# Fitting an antibody to a HicA toxin

This site poses a problem of mixed chemistry: a binder must cover hydrophobic side chains on the target's strands while accommodating the charges and exposed backbone around them. The target is a HicA family toxin from a type II toxin-antitoxin system of Cyanobacteriota, and the binder is an antibody Fv.

Target: MSKRDKLLELLKNSPNNGKFSDICKLLELEGFSLDRITGSHHIFKRNDLILVIPVHNKKVKSVYIRRVLEIIGEK

Starting design: VH: EVQLVESGAEVKKPGSSVKVSCKASGYTLADYAMHWVRQAPGQGLEWMGGIDLKFDRIYYAQKFQGRVTITADESTSTAYMELSSLRSEDTAVYYCAREMKNIPFVIDVWGQGTTVTVSS VL: QSALTQPASVSGSLGQSVTISCTGTSSYILIANPPSWYQQHPGKAPNLMIYEDKRASGVSNRFSGSKSGNTASLTISGLQAEDEADYYCSSFANVDTWVFGGGTKLTVL

The predicted pose of the binder on its target:
Amino acid sequence: MSKRDKLLELLKNSPNNGKFSDICKLLELEGFSLDRITGSHHIFKRNDLILVIPVHNKKVKSVYIRRVLEIIGEK
Amino acid sequence: EVQLVESGAEVKKPGSSVKVSCKASGYTLADYAMHWVRQAPGQGLEWMGGIDLKFDRIYYAQKFQGRVTITADESTSTAYMELSSLRSEDTAVYYCAREMKNIPFVIDVWGQGTTVTVSS
Amino acid sequence: QSALTQPASVSGSLGQSVTISCTGTSSYILIANPPSWYQQHPGKAPNLMIYEDKRASGVSNRFSGSKSGNTASLTISGLQAEDEADYYCSSFANVDTWVFGGGTKLTVL
């Protein structure tokens, strides 16, 4: 399985406490780059899209994980 | 108390420029991004651009690129927006708007608005 | 043409509930970035009501925001006369730009 496929499976199974490092790796594979951080809010950019990911204790709440999965076509 | 106080109303001729000031009080100007939003008579809100001194960035909406200049002076706690080559469709109320600290893309404090009228 | 579409007007009677919609014209804008909502009374500056599904400080719990896919809603319950105002949704589109919906005039009957 690809690195992308493994990350997708992991994040789909992490309903509330997915690791930010995994989200960050997935977003990089999808063409996003981290633009800036303000407070807990991590701002990622791609050509046509900005995603704001709040991070606490290196974790991301499931609502933001689902948002990322929806944007990249995975549910 | 946090306040944004803008300069007074202006009447301008087509082809001229206007510079609106926004004096911030009750907080440190450099800690918050400042934006400019205008509203033509009977119309909605339109973002023009902003300045983020914390990240040393200035943003301009594509529509206004080349005509708008946004600056800030920390020593006087004042932000400025200058719009050049004015046309009648630039008649509007111009608001300065403070972005919330640590929560991006949310305006938590607005100036009272500056009416700019462009007529011949 | 705004990247966010709102109805031009809505109305409701005192004590009823009303919902104001906001739909992205691109398929991702509100999925990626849920909106903030602003209230504007005639002749006044806008005022923050809702952000990140939270009420701004001092905003009545009669105001709530929700989102389903690329459509967001502002719901005002227990309508009062002072709720009569213009309401704007706002989000951020590509390349660090802010966008506002066209605005919705709420009339309280």
């Amino acid at each position: 399985m690809s690195k992308r496929d493994k990350l997708l499976e992991l994040l789909k199974n992490s309903p509330n406490n997915g690791k930010f490092s995994d989200i960050c790796k997935l977003l990089e594979l999808e063409g996003f780059s981290l633009d800036r951080i303000t407070g807990s809010h991590h701002i990622f950019k791609r050509n046509d899209l900005i995603l704001v990911i709040p991070v606490h204790n290196k974790k991301v709440k499931s609502v933001y994980i689902r948002r990322v999965l929806e944007i990249i076509g995975e549910k | 108390e946090v306040q944004l106080v803008e300069s007074g109303a202006e009447v301008k001729k087509p082809g001229s420029s206007v510079k609106v000031s926004c004096k911030a009080s009750g907080y440190t100007l450099a800690d918050y991004a400042m934006h400019w939003v205008r509203q033509a008579p009977g119309q909605g809100l339109e973002w023009m651009g902003g300045i983020d001194l914390k990240f040393d960035r200035i943003y301009y909406a594509q529509k206004f690129q080349g005509r708008v200049t946004i600056t800030a002076d920390e020593s006087t706690s004042t932000a400025y927006m200058e719009l050049s080559s004015l046309r009648s469709e630039d008649t509007a109320v111009y608001y300065c708007a403070r972005e919330m600290k640590n929560i991006p893309f949310v305006i938590d404090v607005w100036g009272q608005g500056t009416t700019v009228t462009v007529s011949s | 043409q705004s990247a966010l579409t709102q109805p031009a007007s809505v109305s409701g009677s005192l004590g009823q509930s009303v919902t104001i919609s906001c739909t992205g014209t691109s398929s991702y804008i509100l999925i990626a970035n849920p909106p903030s909502w602003y209230q504007q009374h005639p002749g006044k500056a806008p005022n923050l009501m809702i952000y990140e599904d939270k009420r701004a400080s001092g905003v009545s719990n009669r105001f709530s925001g929700s989102k389903s896919g690329n459509t967001a809603s502002l719901t005002i319950s227990g309508l009062q006369a002072e709720d009569e105002a213009d309401y704007y949704c706002s989000s951020f589109a590509n390349v660090d730009t802010w966008v506002f919906g066209g605005g919705t005039k709420l009339t309280v009957l």

All structures and binding outcomes here come from computation rather than measurement. Binder residues carry H: for heavy chain or L: for light chain, target residues have no prefix, and numbering is sequential along each chain. Each candidate is made from, and compared with, the best design so far, called the template.

## The strands and the D48 loop

Given H:Y59F and L:N94D, binding is expected to diminish. In the template, H:Y59 grazes R36 and L:N94 rests against D48. The candidate has no reliable pose. Repulsion between the new aspartate and D48 is plausible, but the lost tyrosine hydroxyl may also matter.

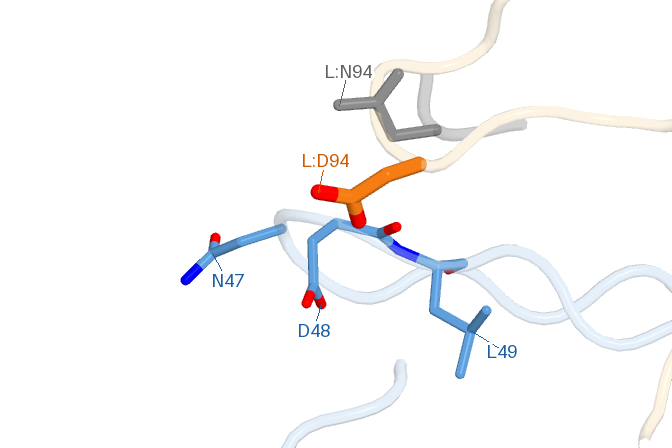
L:N94D laid onto the template's pose, with the old side chain gray, the new one orange, and target residues N47, D48 and L49 blue. Only one of the repeated predictions is pictured each time, with dashes for its possible hydrogen bonds; the text counts only contacts that most of the models share.

The predicted binding call for H:P104T is a large loss. This CDR-H3 proline nestles against T38, H41, I43 and V52, whereas the threonine candidate cannot be placed with confidence. The ring probably supplies both a compact fit and a restrained loop.

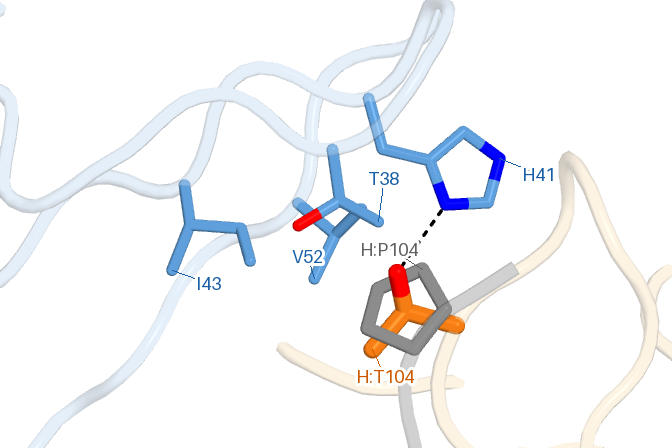
H:P104T with T38, H41, I43 and V52.

Modelled binding after H:F105Y and L:N94H is better than the template's, and both are carried forward. H:F105 lies against I50 and V52; tyrosine keeps I50 and adds a hydrogen bond to R36, chemistry suited to the edge of a hydrophobic patch. L:H94 meets D48, as asparagine does. Neither substitution can claim the gain alone.

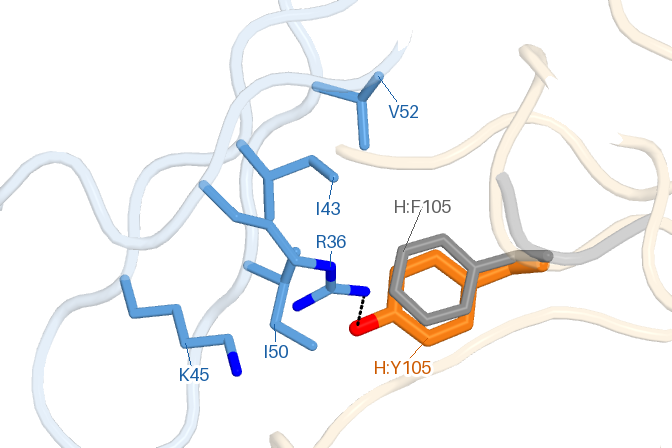
H:F105Y with R36, I43, K45, I50 and V52.

## The charged rim and the light-chain flank

Together, H:R57L and L:D53G sharply decrease predicted affinity. H:R57, in CDR-H2, forms a salt bridge with D35 despite lying near the positive R36 and K45, while L:D53 has no persistent target contact. No dependable pose emerges. Losing the salt bridge is a likely cause, though glycine could also loosen CDR-L2.

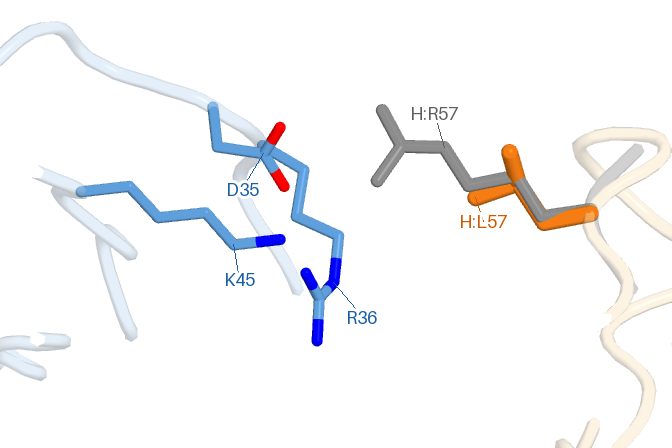
H:R57L laid onto the template's pose, with D35, R36 and K45.

Given L:D53Y alone, weaker binding is expected. Neither side chain steadily touches the target, but the backbone hydrogen bond from H:K101 to T38 disappears. The effect seems indirect, and local contacts do not explain it.

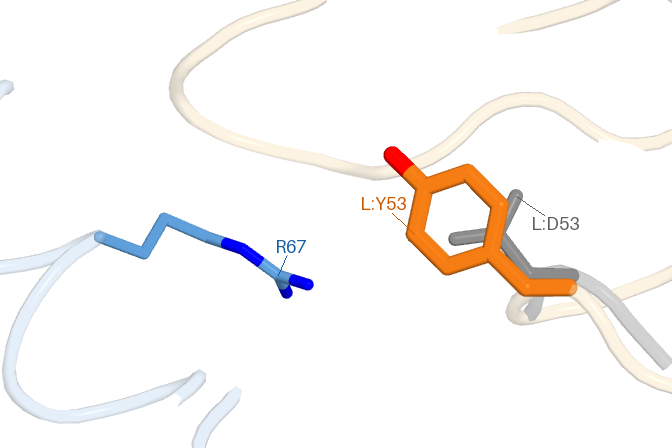
L:D53Y with R67.

The computed call for L:A93L is essentially no change, so alanine stays. It only brushes D48, L49 and I50, whereas leucine makes a backbone-to-backbone hydrogen bond with I50. Elsewhere, H:R57 moves clear of K45 and H:K101 loses its bond to T38, so gains and losses may cancel.

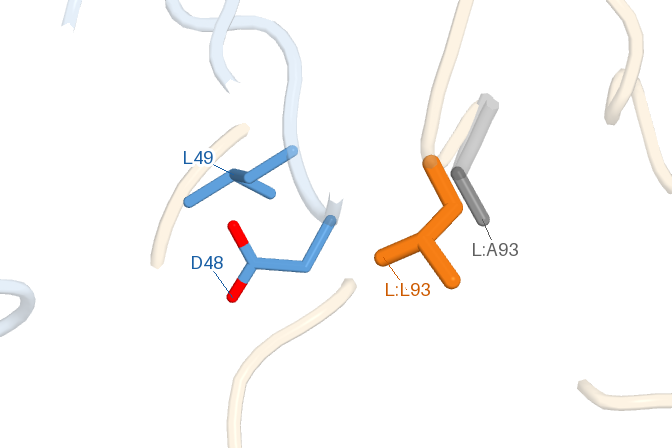
L:A93L with D48 and L49.

Predicted binding after H:K54L is far worse than the template's. This CDR-H2 lysine merely skims T38, yet leucine leaves the pose uncertain. So faint a contact cannot explain the loss; charge or loop shape may be involved.

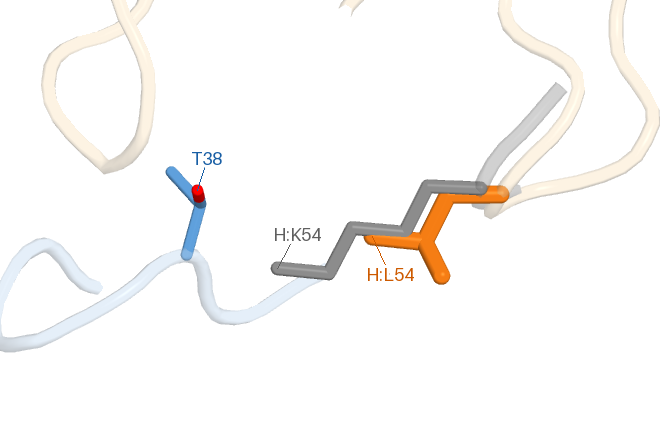
H:K54L with T38.

## The CDR3 loops over H41, I50 and V52

Within CDR-L3, L:F92I and L:H94N leave predicted affinity about the same and are not kept. L:F92 covers I50 and V52, while isoleucine reaches only I50. Asparagine makes less contact with D48 than histidine, and L:Y28 leaves L49. These particular contacts appear dispensable.

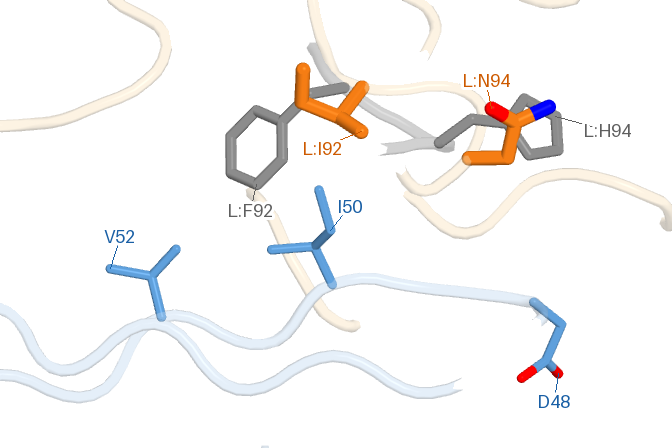
L:H94N and L:F92I with D48, I50 and V52.

Given H:P104L and H:Y105F, binding is expected to fall steeply. The pair removes the proline seated against the strands and the hydroxyl available to R36, and no trustworthy pose results. The threonine candidate suggests that losing proline could suffice, although leucine is not tested alone.

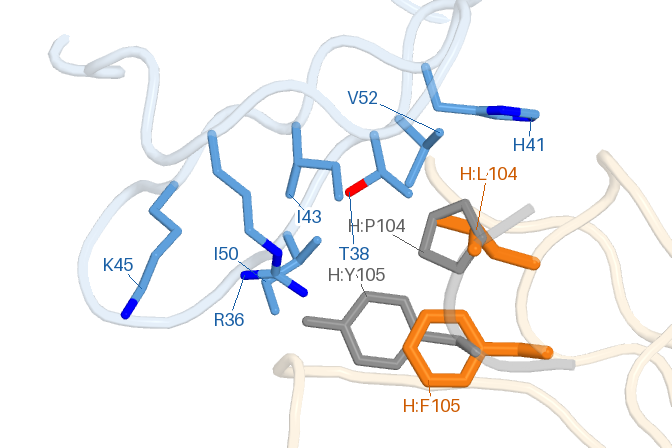
H:P104L and H:Y105F with R36, T38, H41, I43, I50 and V52.

The modelled call for H:P104L with L:N33I is a large loss. Besides replacing the proline, this candidate puts a nonpolar side chain where L:N33 hydrogen-bonds to the I50 backbone. Its placement is unresolved, and either substitution could contribute.

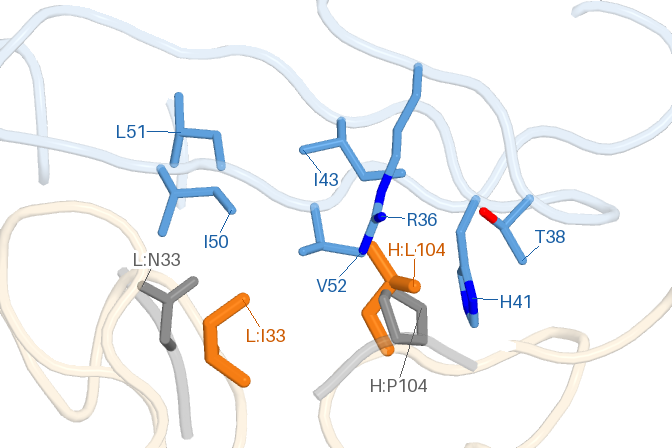
H:P104L and L:N33I with T38, H41, I43, I50 and V52.

Computed binding after H:I103N is on par with the template's, so isoleucine remains. Both residues only graze H41, which may explain the tolerance. L:D96 gains a salt bridge with R36, while H:N102 loses its hydrogen bond to the G39 backbone.

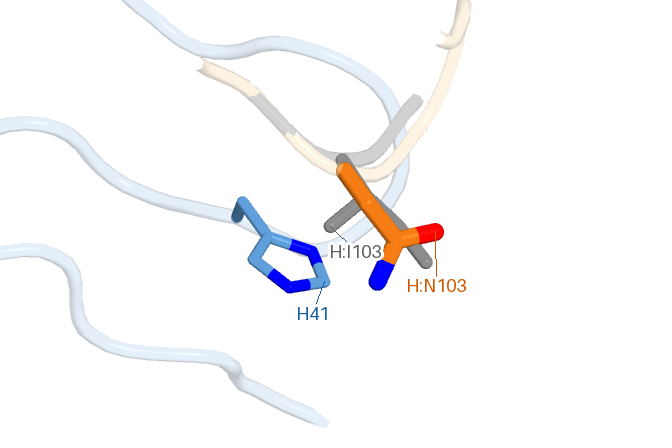
H:I103N with H41.

Within CDR-L3, L:F92P increases predicted affinity and enters the template. Proline keeps the I50 contact and gives up V52, whose backbone now hydrogen-bonds with L:N33. The gain comes despite framework residue L:K67 approaching the like-charged R67. Isoleucine also gives up V52, with no gain in its paired candidate, so proline may act through loop shape more than size.

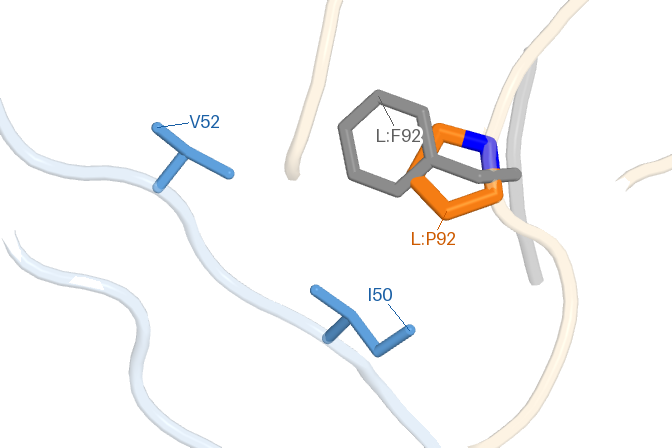
L:F92P with I50 and V52.

## The target's backbone, helix and flanking loops

Given H:N102S and L:I31P, diminished binding is expected. Serine preserves the backbone hydrogen bond to H41 but lacks asparagine's packing and hydrogen bond at G39. L:I31 rests on helix residues E70 and I71, whereas proline just brushes I50 and I71. L:I29 and L:N33 gain packing, but H:K101 and H:P104 lose T38 and H:Y105 loses I50, suggesting a broader loosening.

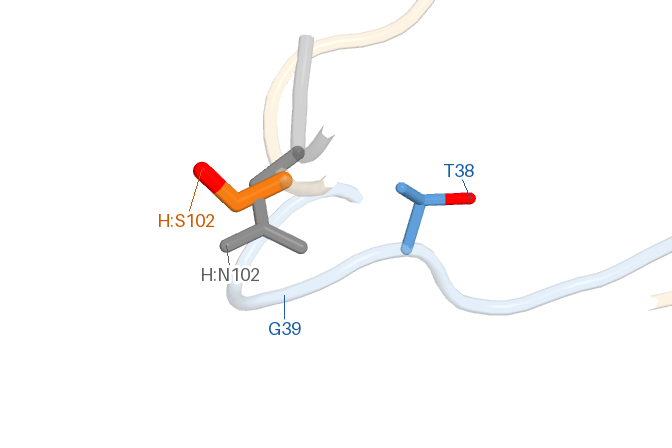
H:N102S with T38 and G39.

The predicted call for H:R57A with L:N33Y is a large loss. The D35 salt bridge vanishes, and the binder adopts a different pose with alanine against target residue H56. Tyrosine contacts L51, V52 and R67 and still bonds to the V52 backbone, but asparagine's bond to I50 is gone. The new packing apparently cannot replace those polar anchors.

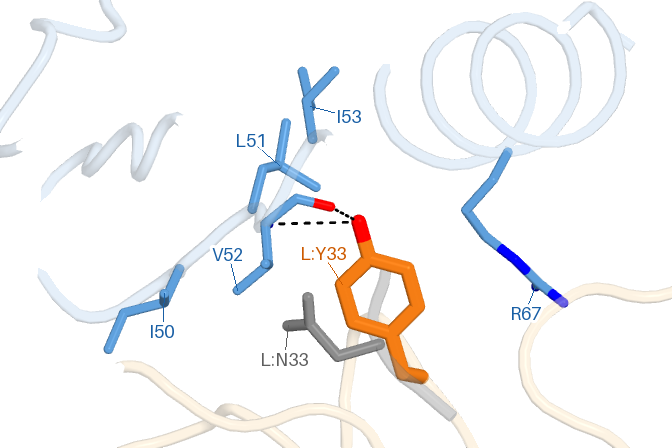
L:N33Y with I50, L51, V52, I53 and R67.

Modelled binding after L:A93H is better than the template's, and histidine is carried forward. Alanine has no lasting target contact in this template, and histidine only skims I50. L:N33 gains packing against V52 and L:H94 against L49, while L:I31 and L:A32 leave I71 and L:D96 loses a salt bridge with K45. This exchange offers no clear explanation for the gain.

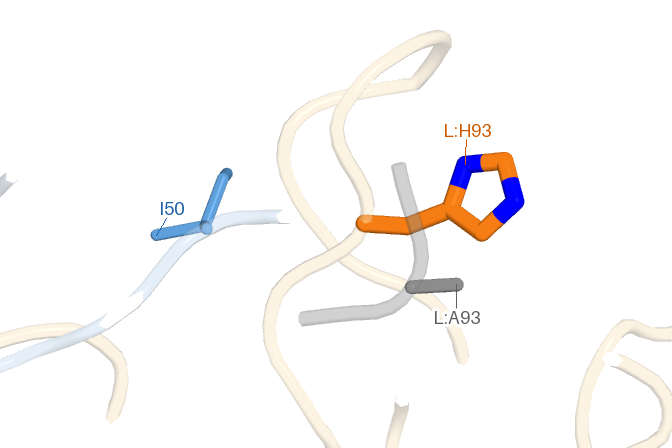
L:A93H with I50.

Within the heavy chain, H:F55L and H:I103S decrease predicted affinity. Leucine retains phenylalanine's contact with R36, and serine grazes H41 as isoleucine does. However, H:K101 and H:P104 lose T38, and H:N102 loses packing against G39. The smaller side chains may support CDR-H3 less well.

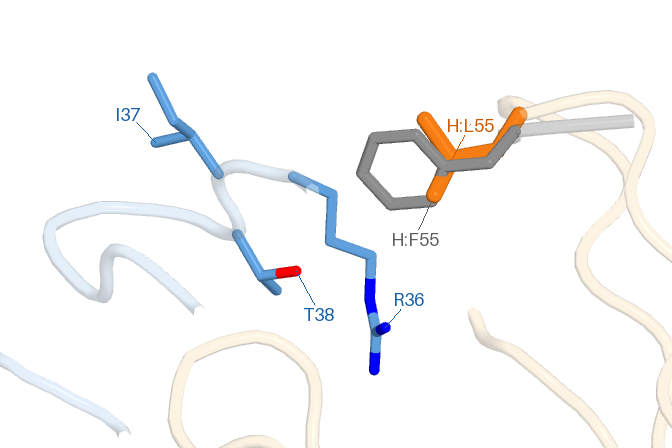
H:F55L with R36, I37 and T38.

Given L:I31Y and L:P34V in CDR-L1, binding is expected to weaken. Tyrosine reaches E70 and I71, where isoleucine meets only E70. Valine, however, retains little of proline's contact with R67, and L:N33 loses packing against V52. Wider coverage of the helix apparently fails to compensate.

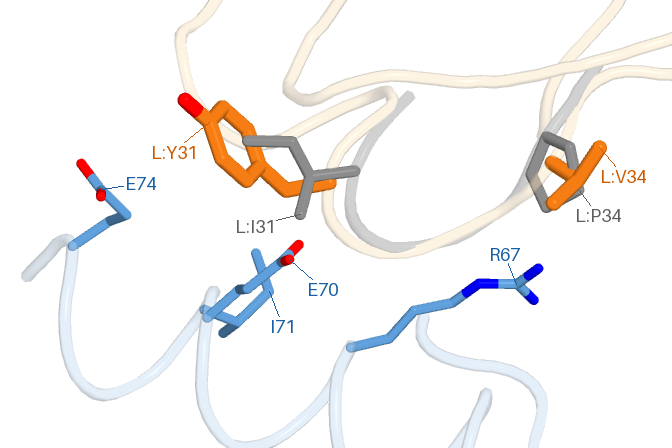
L:I31Y and L:P34V with R67, E70, I71 and E74.

The computed call for L:H94S is no appreciable change, so histidine stays. It spans N47, D48 and L49, while serine meets only D48. At T38, H:N102 gains packing and a hydrogen bond as H:K101 loses its bond. Broad coverage of the D48 loop seems optional.

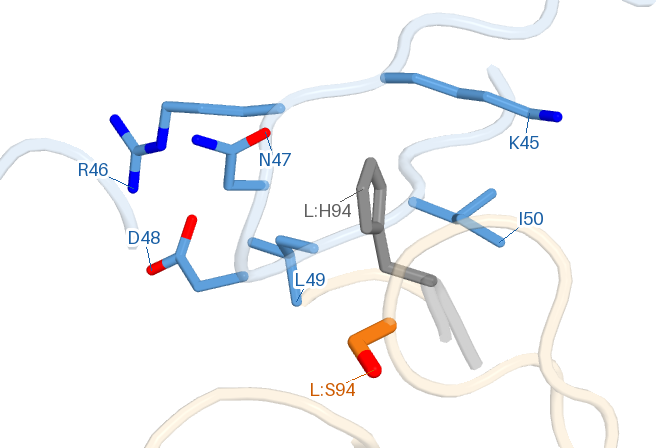
L:H94S with target residues K45 through I50.

## The whole interface

The best design overall carries H:F105Y, L:F92P, L:A93H and L:N94H. Its predicted binding is far better than that of the start, and its interface is modelled with moderate confidence.

Final design: VH: EVQLVESGAEVKKPGSSVKVSCKASGYTLADYAMHWVRQAPGQGLEWMGGIDLKFDRIYYAQKFQGRVTITADESTSTAYMELSSLRSEDTAVYYCAREMKNIPYVIDVWGQGTTVTVSS VL: QSALTQPASVSGSLGQSVTISCTGTSSYILIANPPSWYQQHPGKAPNLMIYEDKRASGVSNRFSGSKSGNTASLTISGLQAEDEADYYCSSPHHVDTWVFGGGTKLTVL

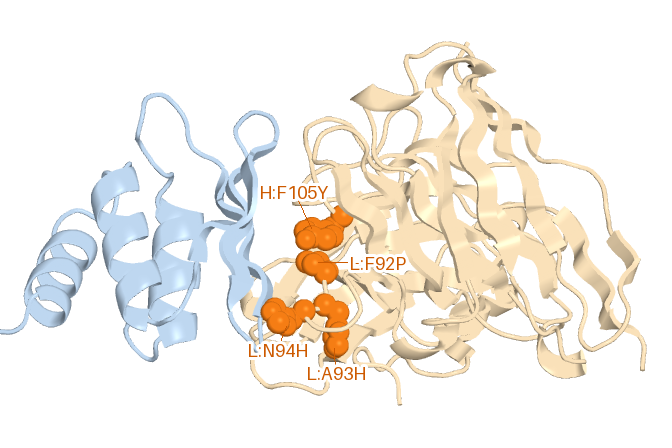
The final complex, with the target pale blue, the binder pale orange and side chains that differ from the start as orange spheres.

At the center, the predictions favor proline at H:104 against T38, H41, I43 and V52, and an aromatic ring at H:105 over I50. Tyrosine there also reaches R36, although its benefit is seen only alongside L:N94H. In CDR-L3, proline at L:92 and histidine at L:93 each help as single substitutions, while L:94 and H:103 tolerate some variety.

Around this center, the favored designs keep a positive H:R57 opposite D35, asparagines at H:102 and L:33 to bond with the target's backbone, and nonpolar packing from H:F55, L:I31 and L:P34. The evidence for these comes from paired substitutions. The predictions argue against replacing H:P104, trading polar anchors for hydrophobic groups and, more tentatively, placing an acid beside D48. They also disfavor H:K54L and L:D53Y: a charged residue with little target contact is not necessarily free to change.